How can one small protein satisfy an exposed strand backbone, a hydrophobic patch and charges of both signs at once? That is the problem posed by this site on a DUF6265 domain-containing protein from Chryseolinea, where lysine-bearing loops and glutamate-bearing strands lie near aromatic and aliphatic side chains.

Target sequence: MRNTWLLAVFLLITPRSTAQEVKDFQWLVGTWKILGKNTNKDSYEVWKSAGDNTLTGISYNVKNADTLVTEEIKLLRKGRSVYYTPDVAGPQGEVEFKITSYDANSFVAENPTHDFPKKIRYHRLIKQGEERLEATIEGGGKSIYYTFVRVK

Starting minibinder, 74 residues: MSEPRVVSIAEYYDDFLAFLDDRGYSVIPGFRGGAFEPLDEDDDDLSDDEEAEINDNLLDDVFDYLIELADEEQ

Predicted starting complex, target first:
């Protein structure tokens, strides 16, 4: 009789299939022009890869060859989660909205402790053969909507 | 003949806030500098389209103001 103790090392492999990677949001990369009613300026949001854990976004307006940068944003991985992080000037600095759900064309980012917004949504779609991006900010029964078209 | 400018709201943040306050608006924290909240709660009855148009036009005025400030620093 052989008395063999097999130590079954049970490796708790917790696959990060629910873990978020910045590359899952590569569809956001590029230049988006905001569709608006004001014809005095052109408004854009540009997203670029900035390493494995970061996309950087810049919202800006162009008028008479001048440029006004209105906001800098990141999709930033921290641990197992990706955060939508606008950089608000002044004492608050960056505000983090955790991505709580996403698919191949969209995400929802939330910060329930924030007064407004509490939720930010981005949704990529094709409309009449044109690649579009819809973004909303919402909270407290209020919603602000943005529609973009990809230009690059 | 002035040269093109690249100006950031962050560079002139206090002037930006004062400009909005003088017009009865505040900025919504944590979003794009282009989302403005009226200080008077009576404006809360606007439709989403009406709010978006007002915000877009107000941002156009902010643009002109901040470019002018940047030009004055030369």
């Amino acid at each position: 009789m052989r008395n063999t103790w097999l130590l079954a090392v049970f490796l708790l492999i917790t696959p990060r299939s629910t873990a978020q990677e910045v590359k899952d949001f590569q569809w956001l990369v590029g230049t988006w022009k905001i569709l608006g009613k004001n014809t005095n300026k052109d408004s854009y949001e540009v997203w670029k890869s900035a390493g494995d854990n970061t996309l950087t976004g810049i919202s800006y307006n162009v008028k008479n060859a001048d440029t006004l940068v209105t906001e800098e944003i990141k999709l930033l991985r921290k641990g197992r989660s990706v955060y939508y992080t606008p950089d608000v000037a002044g004492p608050q600095g960056e505000v983090e909205f955790k991505i709580t759900s996403y698919d191949a064309n969209s995400f929802v980012a939330e910060n329930p402790t924030h007064d407004f917004p509490k939720k930010i949504r981005y949704h990529r779609l094709i409309k009449q053969g044109e690649e579009r991006l819809e973004a909303t900010i919402e909270g407290g029964g209020k919603s602000i909507y943005y529609t973009f078209v990809r230009v690059k | 003949m002035s040269e093109p400018r690249v100006v950031s709201i962050a560079e002139y943040y206090d002037d930006f806030l004062a400009f909005l306050d003088d017009r009865g608006y505040s900025v919504i924290p944590g979003f794009r500098g282009g989302a403005f909240e009226p200080l008077d709660e009576d404006d809360d009855d606007l439709s989403d389209d009406e709010e978006a148009e007002i915000n877009d036009n107000l941002l156009d005025d902010v643009f002109d103001y901040l470019i002018e400030l940047a030009d004055e620093e030369q």

All structures and binding outcomes here are computed, and none has been checked by experiment.

Initially, binder residues 5 to 9 pair with the target strand around T67 and V69. A binder loop carrying F31 and R32 reaches target I137 and E45, while the second helix sets F63 against target residues 61 to 68. Each trial mutates the working design, the best so far; mutations always refer to the binder.

Trial 1, N57A+F63Y, is predicted to impair binding severely. A57 loses the hydrogen bond to target N38. Y63 hydrogen-bonds to the target backbone but gives up contact with target V62 and T67. The hydroxyl may fit poorly here, although either mutation could be responsible.

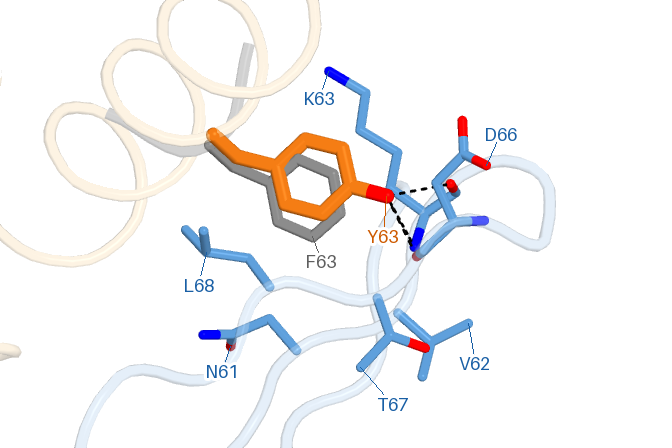
F63Y among target N61, V62, K63, D66, T67 and L68, with the old side chain gray, the new one orange and target residues blue. Only one of the repeated predictions is pictured each time, with dashes for its possible hydrogen bonds; only those that persist from model to model count as bonds in the text.

Trial 2 makes P29S+F31M+L66V and is predicted to be neutral. M31 keeps target I120 and I137, loses Y146 and reaches Y84, P86 and P117, suggesting that a flexible hydrophobe can substitute for the ring. S29 meets target F116, and V66 still touches target L68. Neutral variants are not carried forward.

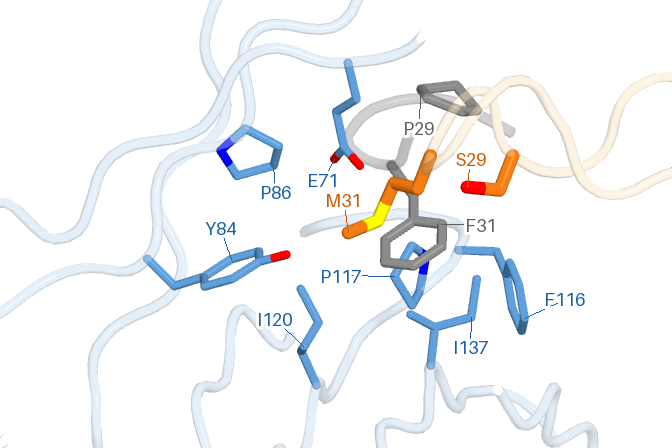
F31M and P29S beside target Y84, P86, F116, P117, I120 and I137.

In trial 3, R32Q+L59K is predicted to be harmless. Q32 trades a salt bridge with target E45 for a hydrogen bond to target S59, perhaps a fair exchange. K59 gives up leucine's contacts with target K41 and T70.

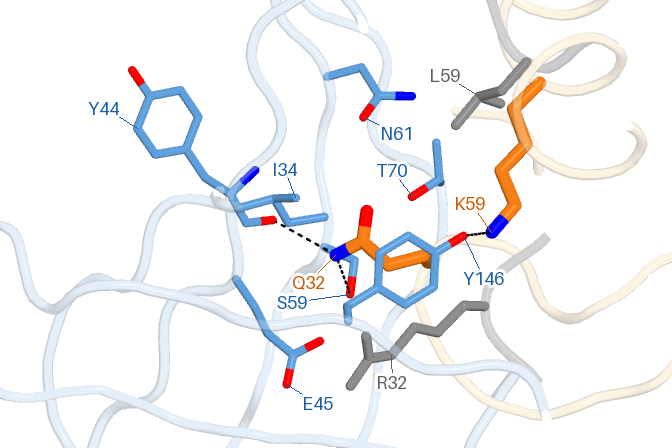
R32Q and L59K with target I34, E45, S59, T70 and Y146.

Trial 4, P29R+D48E, is expected to leave binding unchanged. Both positions only graze the target before and after, which probably leaves their charges little to do.

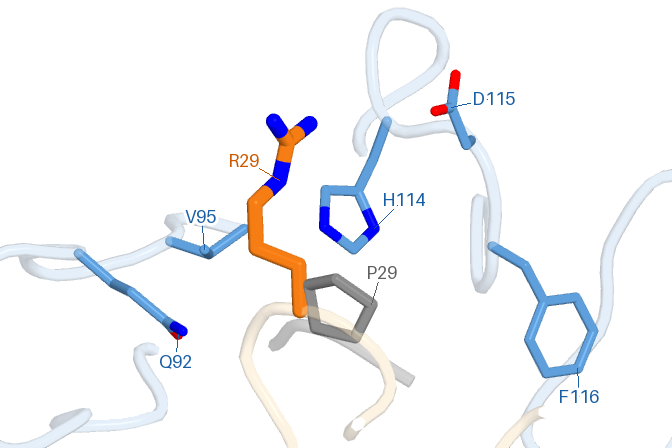
P29R near target Q92, V95, H114, D115 and F116.

For trial 5, V6I+P29F+D56E, the prediction is neutral. F29 settles against target P86, V88 and F97, E56 loses the salt bridge to target K41, and I6 stays on target T67. Gains and losses may cancel.

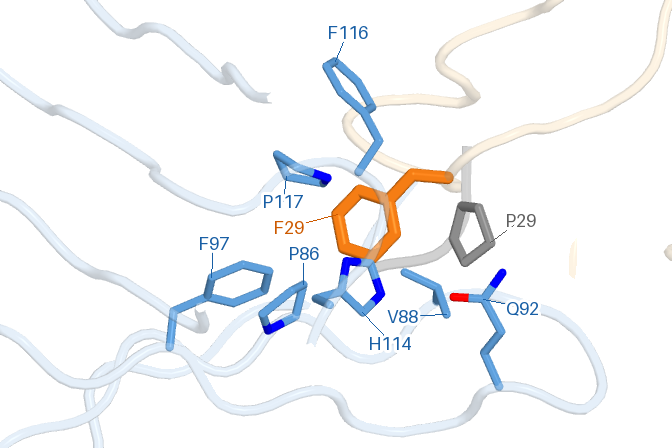
P29F with target P86, V88, F97, H114 and P117.

Trial 6 introduces R5L+A35D, predicted to be harmless. L5 preserves the bonds to target D66 and T67, as these use its backbone. D35 adds a hydrogen bond to target Y146, while binder R32 and N57 each lose one.

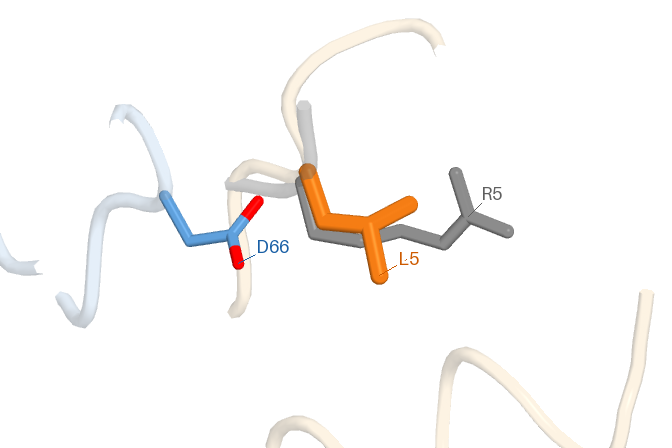
R5L beside target D66.

Trial 7, I28F+E37Q+V62N, is predicted to be deleterious. F28 still touches target F116, Q37 loses a marginal contact with target K142, and N62 remains at the fringe of target L68. These small shifts do not explain the result, though asparagine is generally a poor helix former.

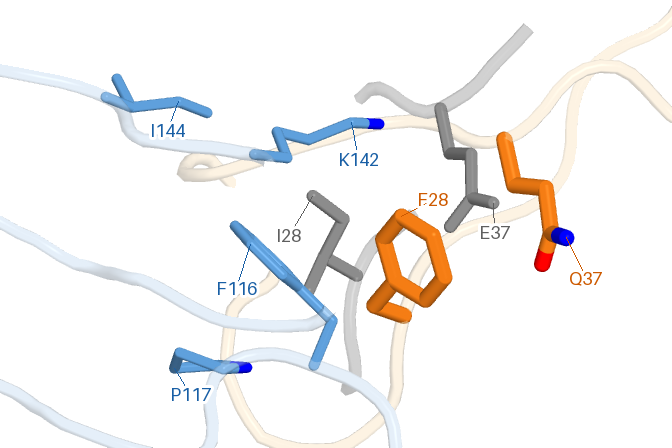
I28F and E37Q with target F116, P117, K142 and I144.

With I9M+G33K, trial 8 is expected to be neither a stronger nor a weaker binder. M9 keeps isoleucine's contacts. K33 forms salt bridges with target E45 and E71, but binder R32 loses its backbone bond to that same E71. Replacing a flexible glycine may cost what the new pairing earns.

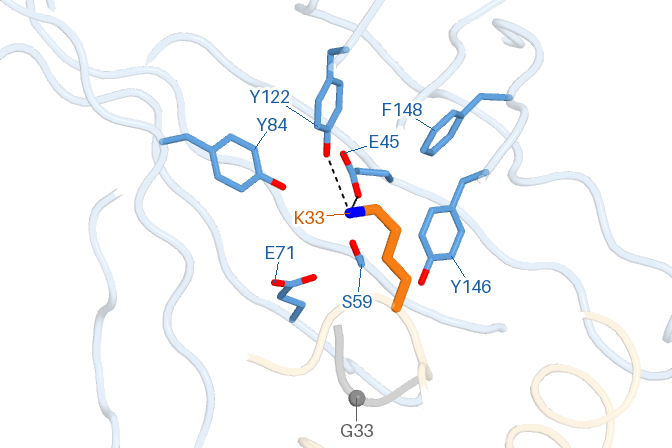
G33K with target E45, E71, Y122, Y146 and F148, the old binder laid onto the new pose.

Trial 9 combines F31W+E37Q+F63Y and is predicted to be very harmful. W31 loses target I120, Q37 leaves target K142, and Y63 again sheds target V62 and T67. Sharing a large setback with trial 1 makes F63Y the leading suspect, without isolating it.

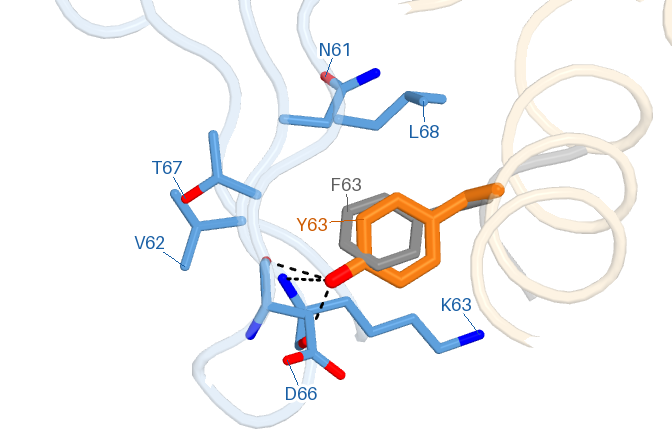
F63Y against target N61, V62, K63, D66, T67 and L68.

Trial 10, S8R+G34E+L59S, is predicted to improve binding. R8 retains target V69 and adds a salt bridge to target E72. E34 hydrogen-bonds to target N61 and rests against T70, whereas glycine made almost no contact. Binder S59 replaces leucine's nonpolar contact with a hydrogen bond to target K41. Each new side chain finds a polar partner, a plausible source of the gain, but their contributions cannot be separated. This variant becomes the working design.

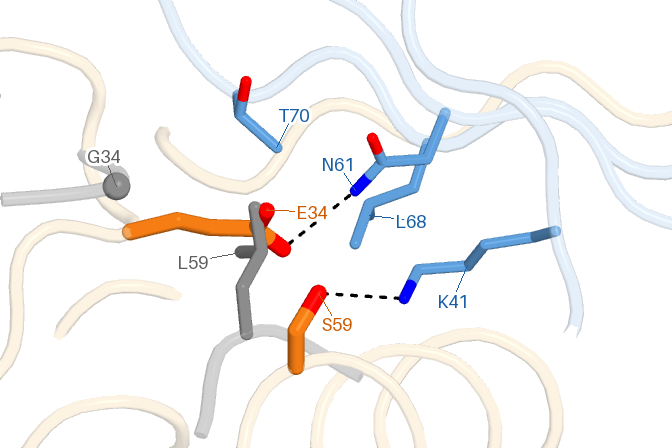
L59S and G34E with target K41, N61, L68 and T70.

In trial 11, F31Y+R32Q is predicted to be neutral. Y31 holds target I137 and exchanges Y146 for P117. Q32 loses its backbone bonds to target T70 and E71; the contacts do not show why this is tolerated.

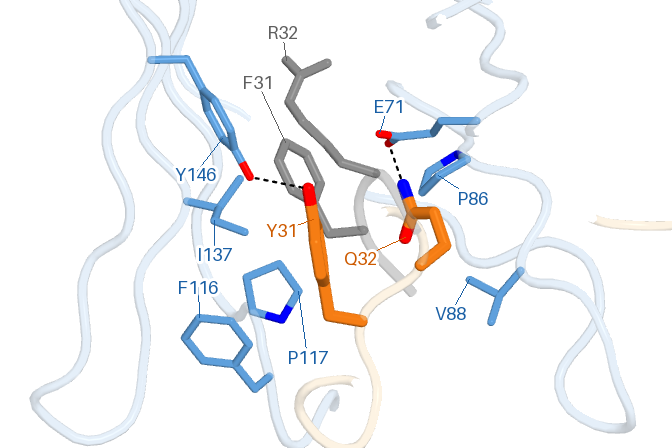
F31Y and R32Q near target E71, P117, I137 and Y146.

Trial 12 makes I9E+E37A, with no predicted effect on binding. E9 maintains the backbone pairing with target V69. A37 removes a salt bridge that the working design makes with target K142, so that pair appears dispensable.

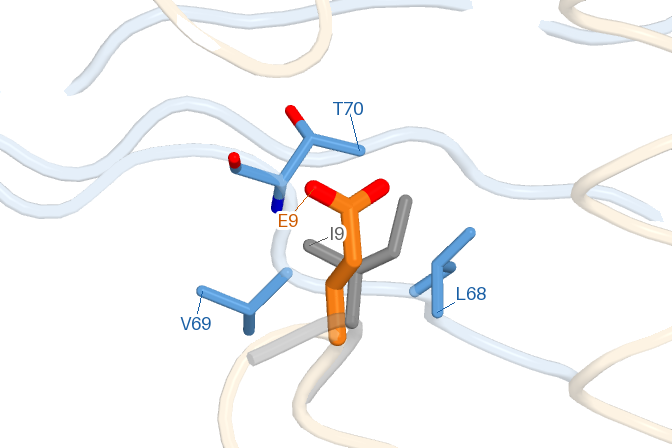
I9E beside target L68, V69 and T70.

Trial 13, R5L+R32K, is expected to give a stronger binder. L5 keeps the backbone pairing with target T67. K32 retains backbone bonds to target T70 and E71, and adds a salt bridge to E45, a hydrogen bond to Y122 and contact with Y146. Lysine's compact ammonium group may suit this acidic, aromatic recess better than arginine's broad tip. R5L was part of a neutral trial earlier, which points toward R32K without proving it. Both mutations join the working design.

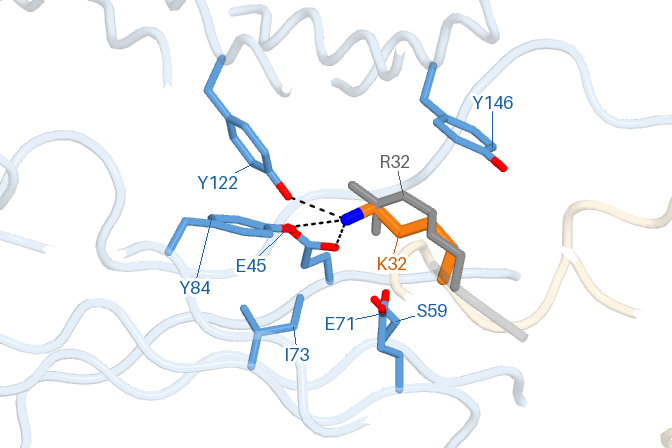
R32K among target E45, S59, E71, Y122 and Y146.

For trial 14, N55Q+D56E is predicted to be harmless. Position 55 has no lasting target contact either way. E56 largely withdraws from target K37, N38 and T39, suggesting that the aspartate's hold on this loop is not essential.

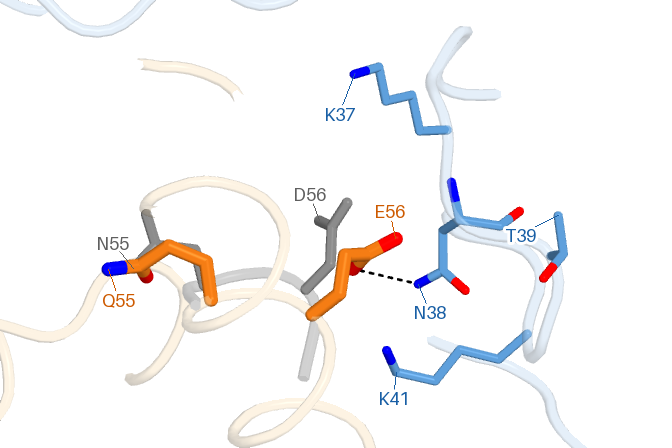
D56E and N55Q near target K37, N38, T39 and K41.

Trial 15, Y13M+K32F+D56K, is predicted to impair binding greatly. The variant cannot be placed reliably on the target, so its contacts are unknown. Previously, Y13 covered target A89 and G90, K32 paired with target E45, and D56 lay against target K37. Phenylalanine cannot form that salt bridge, and K56 might repel the target's lysines, but both explanations are conjecture.

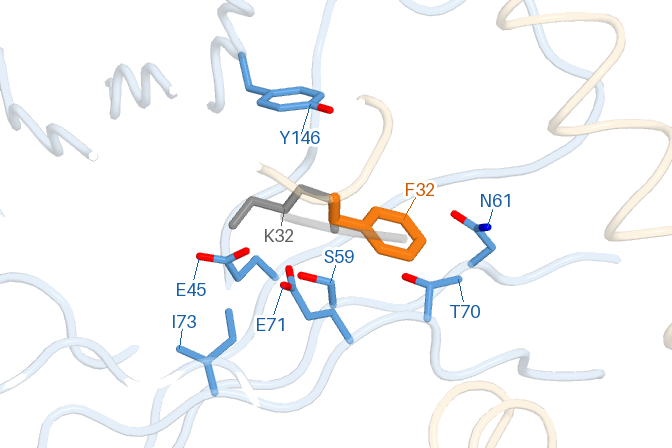
K32F with target E45, S59, T70, E71 and Y146, the variant laid onto the earlier design's pose.

In trial 16, I28L+A35F is predicted to be neutral. L28 keeps target F116, and F35 rests on target I144, which alanine only brushed. Extra hydrophobic contact here seems to add little.

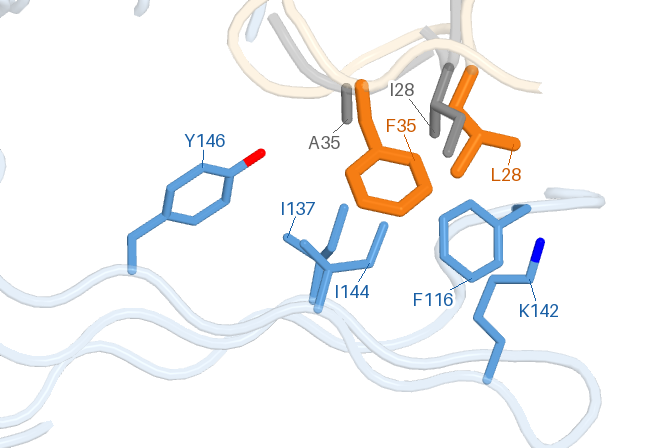
I28L and A35F with target F116, I137, K142, I144 and Y146.

The best design overall comes from trial 13. It carries R5L+S8R+R32K+G34E+L59S, has a confidently modelled interface, and is expected to be a stronger binder than the start.

Final sequence: MSEPLVVRIAEYYDDFLAFLDDRGYSVIPGFKGEAFEPLDEDDDDLSDDEEAEINDNLSDDVFDYLIELADEEQ

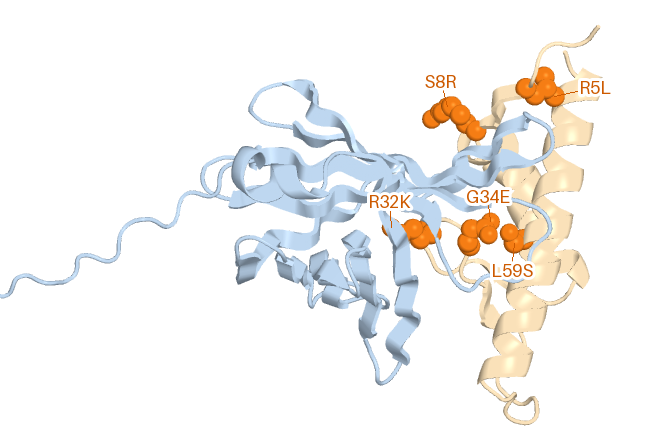
The whole final complex, target pale blue and binder pale orange, with side chains that differ from the start as orange spheres.

The predictions favor a binder that pairs its backbone at positions 5, 7 and 9 with target T67 and V69, with some freedom of side chain at 5 and 9. They favor phenylalanine at 63, against the target's 61 to 68 segment, and a sizeable hydrophobic or aromatic residue at 31, against target I137. Around these contacts, the preferred design has polar groups with specific partners: lysine at 32 for target E45 and Y122, arginine at 8 for target E72, glutamate at 34 for target N61 and K37, and serine at 59 for target K41. These preferences all come from combined mutations.

Added aromatic bulk at binder positions 29 or 35 shows no predicted benefit in the combinations tried. The predictions argue most strongly against variants with tyrosine at 63 and against Y13M+K32F+D56K, and less strongly against I28F+E37Q+V62N.